Side-chain replacements in a nanobody designed against Cardinium RelA

The target was the bifunctional (p)ppGpp synthase/hydrolase RelA from Cardinium.

Target sequence: MCYQYRDIRVVQVKLADRLHNMRTLSARKPADQQRIAKETLTFYIPWGKSHKAPPQWLAEMQRICEGIIVKQL

Starting nanobody, numbered sequentially along the chain: EVQLQASGGGLVQAGGSLRLSCAASRSLLDFLAMGWYRQAPGKQRELVASILKFGRKHYPDSVKGRFAISRDNAENTVYLQMNSLKPEDTAVYYCNTLDLKDRNFWGQGTQVTVSS

Co-folded model of the target and the binder:
């Protein structure tokens, strides 16, 4: 059964879990950090915005991702 | 394949300004990051400005406060405004993009020469 992404509680739980894992992302291999950062920037942040996730969570996720991308440059 | 066309270089006196342009053959929305690098003779190429997908900008201390990167998504163009130029800014400047598949694309260089 496909789960429902339109329920704001489901979206918030998934985003909170993602953010928790991202706070420890520096312990992973650089390639994993880059993959997770790209997925977060291209899917999770837009998805959270469209489902009214807490803006401060999205801002923290974006800051973490941008730090990883800058180091890749 | 992405084509990047850099322009706007030239000769300028110290303290002057230049604006570099980099036109892309593809939508800028396709990139994770875009940036400007420079390389002086006998030196390694160095990043002097970058702009990330959501607009965050980065500058090394050597140019911070003097250089400003910007973009125009409708024109698929990235700019580098260079103010308060110094002789040590003399270099060939290159634009670069990083796409979603970790591929880097480089433009041809444009020469910037700053005279005292």
């Amino acid at each position: 059964m496909c789960y429902q992404y339109r329920d704001i509680r489901v979206v918030q739980v998934k985003l909170a879990d993602r953010l928790h894992n991202m706070r420890t992302l520096s312990a992973r291999k650089p390639a994993d950090q880059q993959r997770i950062a790209k997925e977060t920037l291209t899917f999770y942040i837009p998805w959270g915005k469209s489902h009214k996730a807490p803006p401060q969570w999205l801002a923290e996720m974006q800051r973490i991702c941008e730090g990883i991308i800058v180091k890749q440059l | 394949e992405v084509q990047l066309q850099a322009s706007g270089g030239g000769l300028v006196q110290a303290g002057g300004s230049l604006r570099l342009s980099c036109a892309a053959s593809r939508s800028l929305l396709d990139f994770l990051a875009m940036g400007w690098y420079r390389q002086a003779p006998g030196k390694q190429r160095e990043l002097v400005a970058s702009i990330l997908k959501f607009g965050r900008k980065h500058y090394p201390d050597s140019v911070k406060g003097r250089f400003a990167i910007s973009r125009d998504n409708a024109e698929n163009t990235v700019y580098l405004q260079m103010n308060s130029l110094k002789p040590e800014d003399t270099a060939v400047y290159y634009c670069n993009t990083l796409d979603l598949k970790d591929r880097n694309f480089w433009g041809q260089g444009t020469q910037v020469t700053v005279s005292s």

Every structure and outcome here was a computer prediction, with nothing measured in a lab.

1. The predicted effect of L98I, in the nanobody's CDR3 loop, on binding was negative. L98 had rested against the target's Q72 and L73, whereas the variant could not be placed with confidence. Isoleucine branches closer to the backbone than leucine and may have fitted less easily. The starting design remained the current lead.

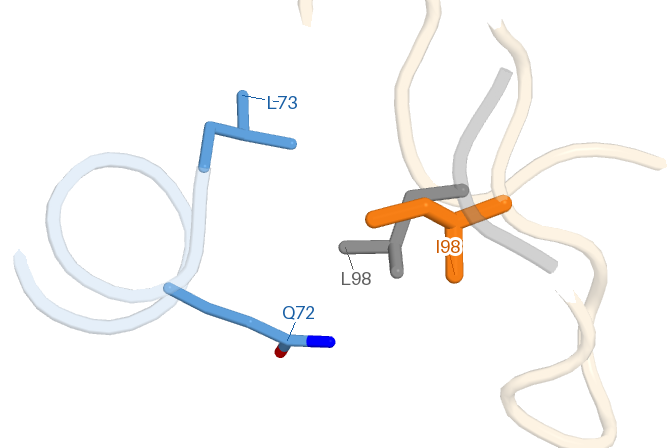
L98I beside target Q72 and L73, with the old side chain in gray, the new one in orange and target residues in blue. Throughout, dashed lines are the polar contacts of just the one model drawn; only those that persist from model to model count as bonds in the text.

2. The CDR1 variant L32I seemed, in the model, to bind about as strongly as the current lead. Isoleucine kept leucine's contact with target K38 and also reached I69. The position apparently tolerated a similar hydrophobic shape, but the replacement was not kept.

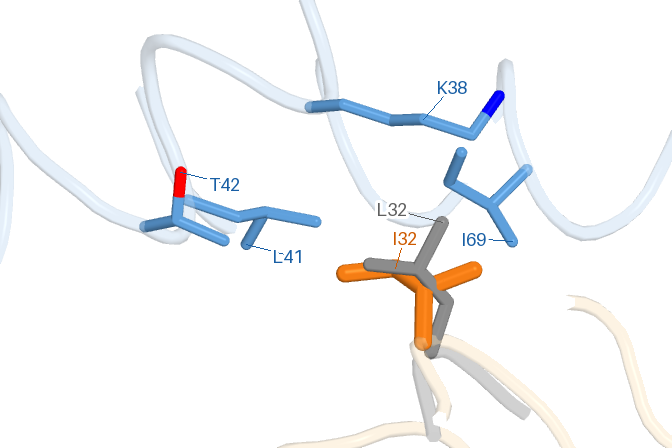
L32I with target K38, L41, T42 and I69.

3. With K53Y in CDR2 and N104R in CDR3, predicted affinity rose. Neither original residue had touched the target consistently. Now the Y53 ring lay against target T42, and R104 hydrogen-bonded to the backbone of target Q72. Nanobody F54 also picked up target P46, while L98 lost target L73. Either replacement could have supplied the gain, and both entered the current lead.

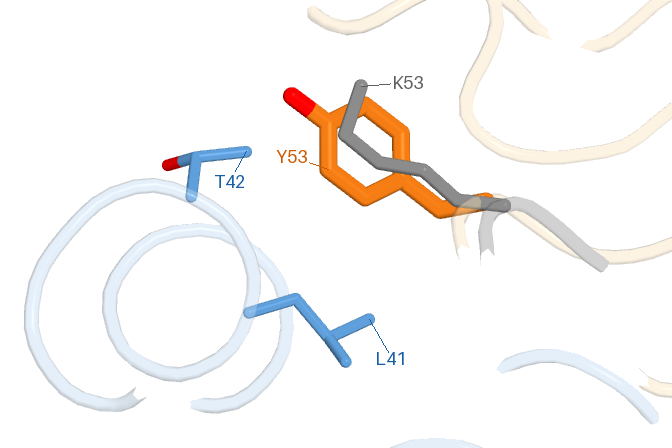
K53Y with target L41 and T42.

4. The computed effect of L32W on binding was negative. In the current lead, L32 sat against target K38 and I69. With tryptophan, no reliable complex emerged, perhaps because its bulky rings needed more room than this spot offered. L32 stayed.

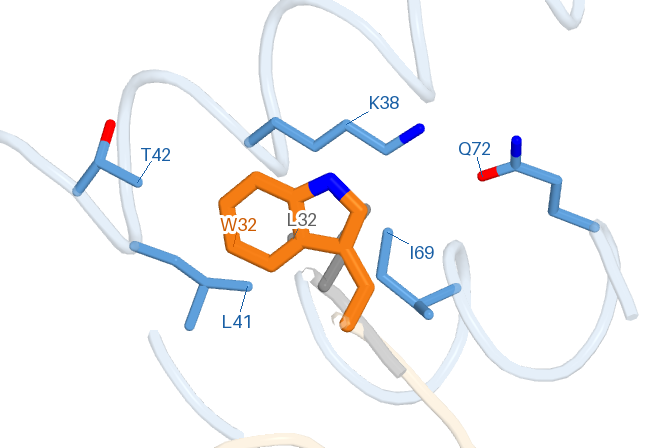
L32W with target K38, L41, T42, I69 and Q72.

5. The variant combining Y53E and R56Q appeared, by prediction, to bind less strongly than the current lead. Y53 had touched target T42, and R56, also in CDR2, had formed a salt bridge with target E66. The variant's placement was uncertain, but losing either the ring or the charge pair could have been costly. Neither replacement was kept.

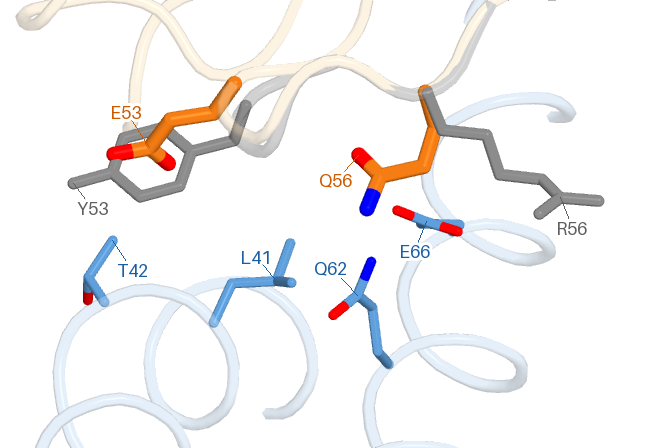
Y53E and R56Q, overlaid on the earlier design's pose, with target L41, T42, Q62 and E66.

6. For the CDR2 variant F54L, modelled affinity rose. Phenylalanine had contacted target L41, I45, P46 and Q62. Leucine kept all but P46, and elsewhere nanobody L47 met target L73. The smaller hydrophobic side chain may have settled more comfortably onto this largely nonpolar patch. F54L joined the current lead.

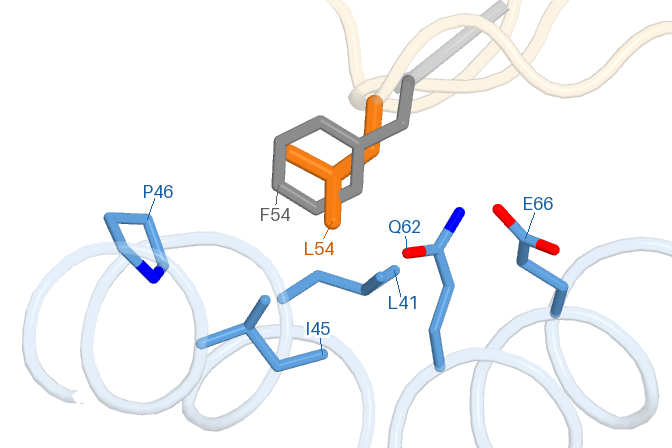
F54L with target L41, I45, P46, Q62 and E66.

7. Together, L54T and R56V had a strongly negative effect on predicted binding. L54 had covered target L41, I45 and Q62, while R56 had paired with target E66. The model found no dependable arrangement for the variant. Threonine offers less nonpolar surface and valine cannot form a salt bridge, so either might have contributed. Both were dropped.

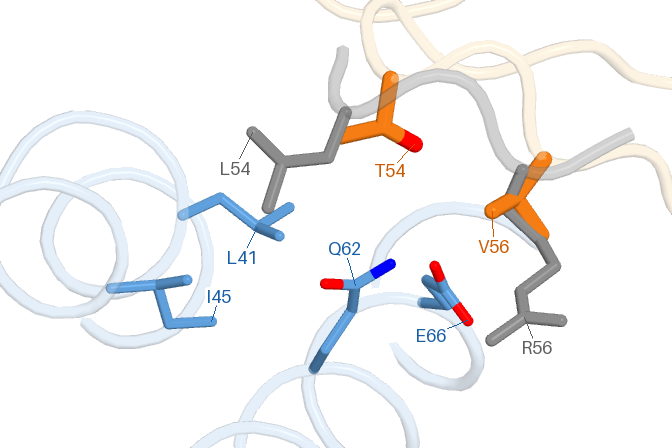
L54T and R56V with target L41, I45, Q62 and E66.

8. The L32E variant seemed, in the prediction, to bind far less strongly than the current lead. L32 had leaned on target K38 and I69, and the variant had no trustworthy placement. Although glutamate can pair with lysine, the result suggested that this position needed nonpolar contact with I69 and the hydrocarbon stem of K38. Leucine was retained.

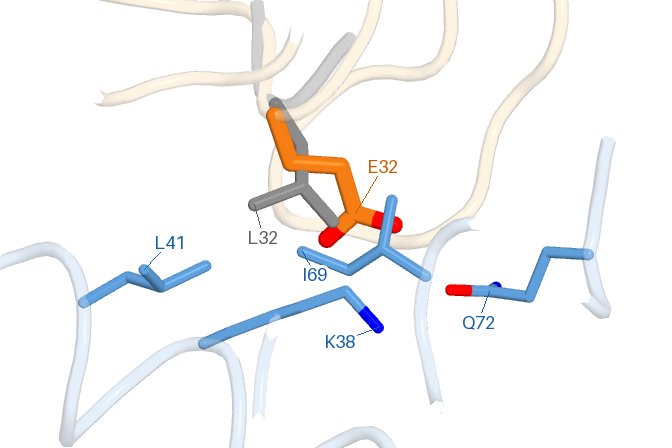
L32E with target K38, L41, I69 and Q72.

9. For R104Y, expected affinity stayed level. Like arginine, tyrosine hydrogen-bonded to the backbone of target Q72, suggesting that a positive charge was unnecessary here. Contact with target L73 shifted from nanobody L47 to L98. The current lead kept R104.

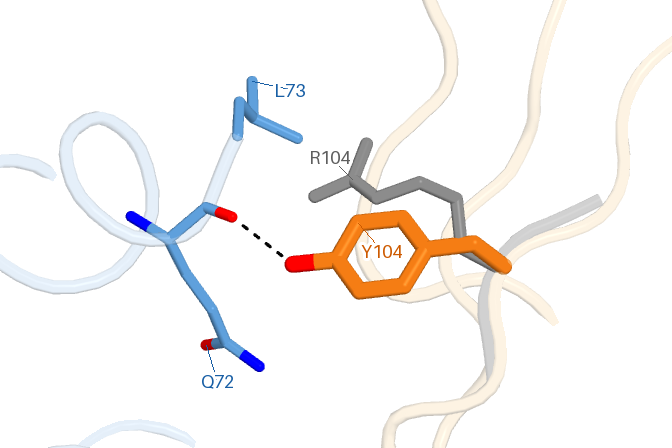
R104Y with target Q72 and L73.

10. The modelled effect of R56E on binding was negative. Glutamate still touched target E66, but the salt bridge gave way to negative charges sitting close together. Their repulsion probably explained the decline, and the replacement was discarded.

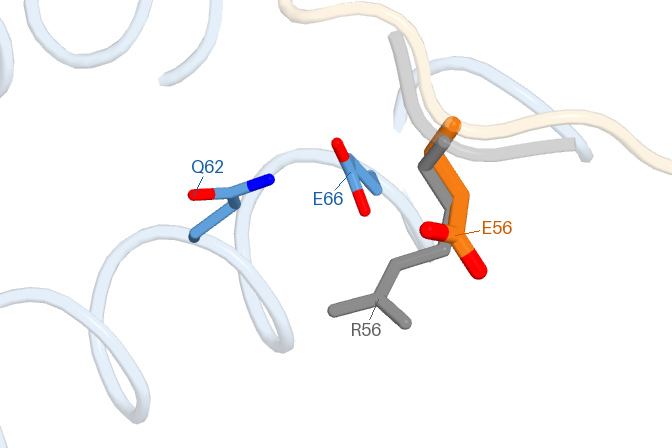
R56E with target Q62 and E66.

11. The variant carrying L32V and L54K was predicted to bind less strongly than the current lead. The shorter V32 kept target I69 but lost K38. K54 gave up target L41, I45 and Q62 and lay near the target's similarly charged K49. Elsewhere, nanobody Y53 left target T42, and nanobody L100 lost a backbone hydrogen bond to target K38. New contacts with target V70 and L73 apparently did not compensate, and neither replacement was adopted.

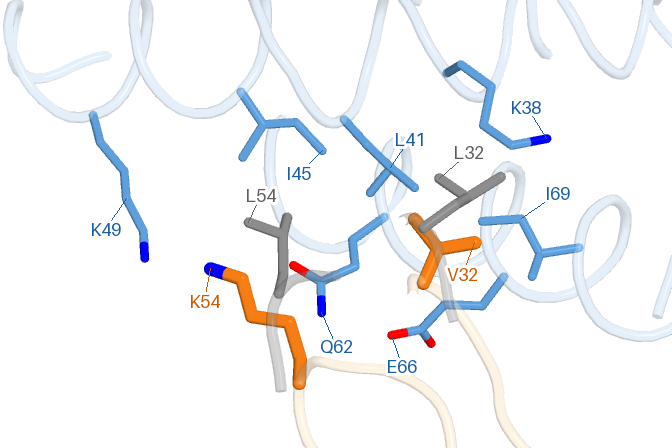
L32V and L54K with target K38, L41, I45, K49, Q62, E66 and I69.

12. With R104T, computed affinity held level. Threonine made no lasting target contact, so the hydrogen bond to the Q72 backbone disappeared. Nanobody L52 gained target V70, while L47 lost target L73. The hydrogen bond thus looked dispensable, though R104 stayed in the current lead.

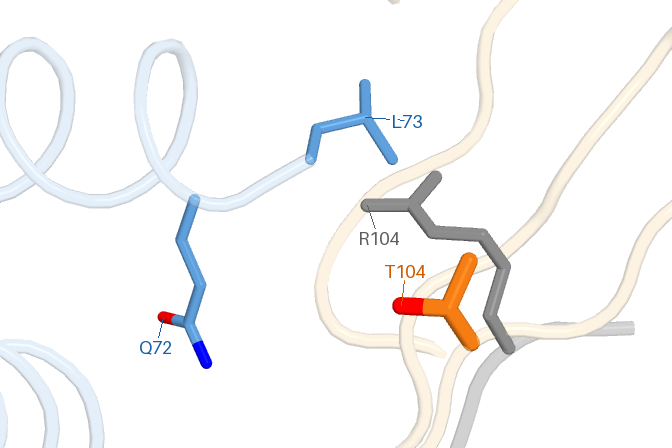
R104T with target Q72 and L73.

13. The predicted effect of L54F with L98V was strongly negative. L54 had nestled against target L41, I45 and Q62, and L98 against target Q72, but the variant's contacts could not be established. Phenylalanine had already fared worse than leucine at 54, and valine shares the early branching of the isoleucine tried at 98, so both may have hurt. Both leucines stayed.

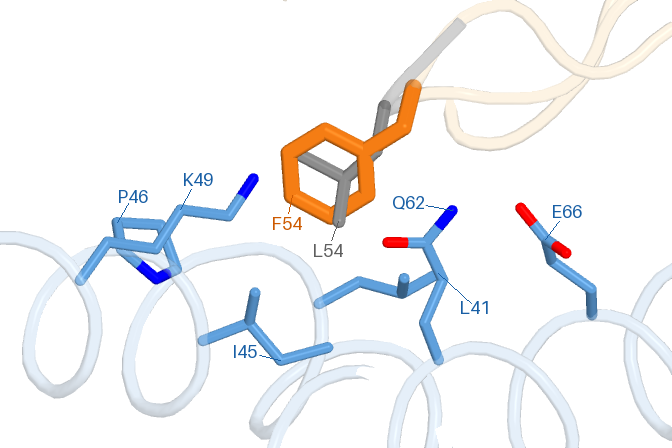
L54F with target L41, I45, P46, K49, Q62 and E66.

14. In the model, the CDR2 variant L52M seemed to bind more strongly than the current lead. L52 had been touching only target E66, whereas methionine also reached I69 and V70. Its longer, flexible chain probably followed this hydrophobic helix surface better. Nanobody N96 took over from L47 against target L73, and nanobody H58 lost target V70. L52M was carried forward.

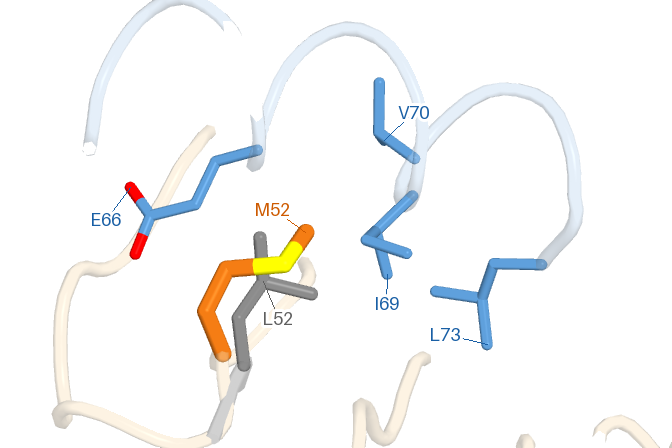
L52M with target E66, I69, V70 and L73.

15. For L54F with R104S, predicted affinity fell sharply. L54 had contacted target L41, I45 and Q62, while R104 had bonded to the target's Q72 backbone and now also touched L73. No convincing complex was found. Phenylalanine was again a suspect, but its share could not be separated from serine's, and the contacts did not explain the size of the fall. Neither was kept.

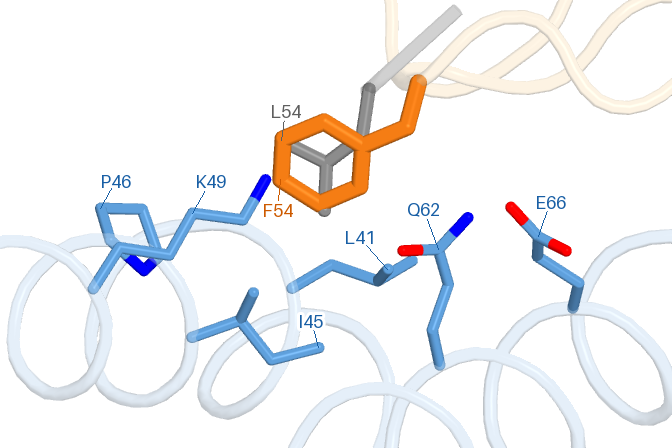
L54F among target L41, I45, P46, K49, Q62 and E66.

16. The combined effect of R56T and D102L on computed binding was positive. T56 stayed against target E66, exchanging the salt bridge for hydrogen bonds to Q62 and E66. In CDR3, D102's salt bridge with target K38 gave way to leucine resting on target Q34, and nanobody L100 lost its backbone hydrogen bond to K38. Exposed salt bridges often contribute little, so the new contacts may have outweighed them. Neither replacement was tested alone, and both were kept.

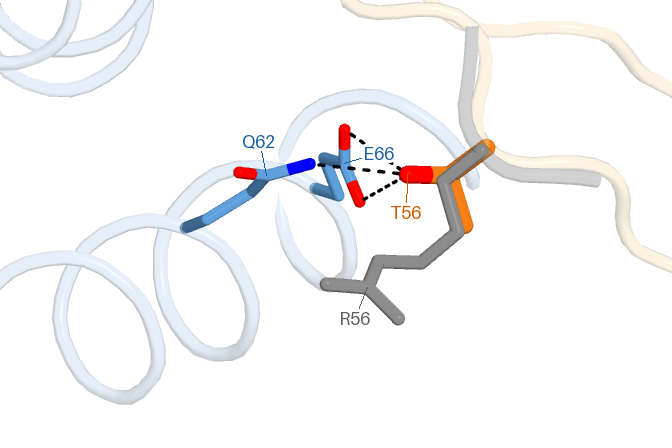
R56T with target Q62 and E66.

That variant was the best overall, with predicted binding far better than that of the starting design. It carried L52M, K53Y, F54L, R56T, D102L and N104R.

Final nanobody: EVQLQASGGGLVQAGGSLRLSCAASRSLLDFLAMGWYRQAPGKQRELVASIMYLGTKHYPDSVKGRFAISRDNAENTVYLQMNSLKPEDTAVYYCNTLDLKLRRFWGQGTQVTVSS

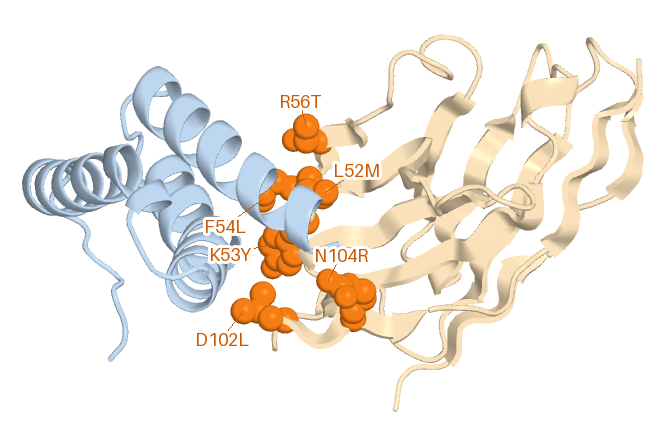
The final complex, with the target in pale blue, the nanobody in pale orange and side chains that differ from the start as orange spheres.

For this target, the predictions favored medium-sized hydrophobic side chains against its helices. These were leucine at nanobody position 54 on target L41, I45 and Q62, methionine at 52 along target E66, I69 and V70, and leucine or isoleucine at 32 against target K38 and I69. Leucine was also preferred at 98, beside target I69 and Q72, while the nanobody's unchanged A33, Y37 and N96 held target L73.

Around this core, the predictions favored a polar partner for target E66 at position 56, either arginine or, in the best design, threonine accompanied by L102. Y53 against target T42 also belonged to a favored pair of replacements, while position 104 was forgiving, accepting arginine, tyrosine or threonine.

The predictions argued against tryptophan or glutamate at 32, phenylalanine at 54, a negative charge at 56 and isoleucine at 98. Threonine or lysine at 54 and valine at 56 or 98 also looked worth avoiding, although each was seen only alongside another replacement.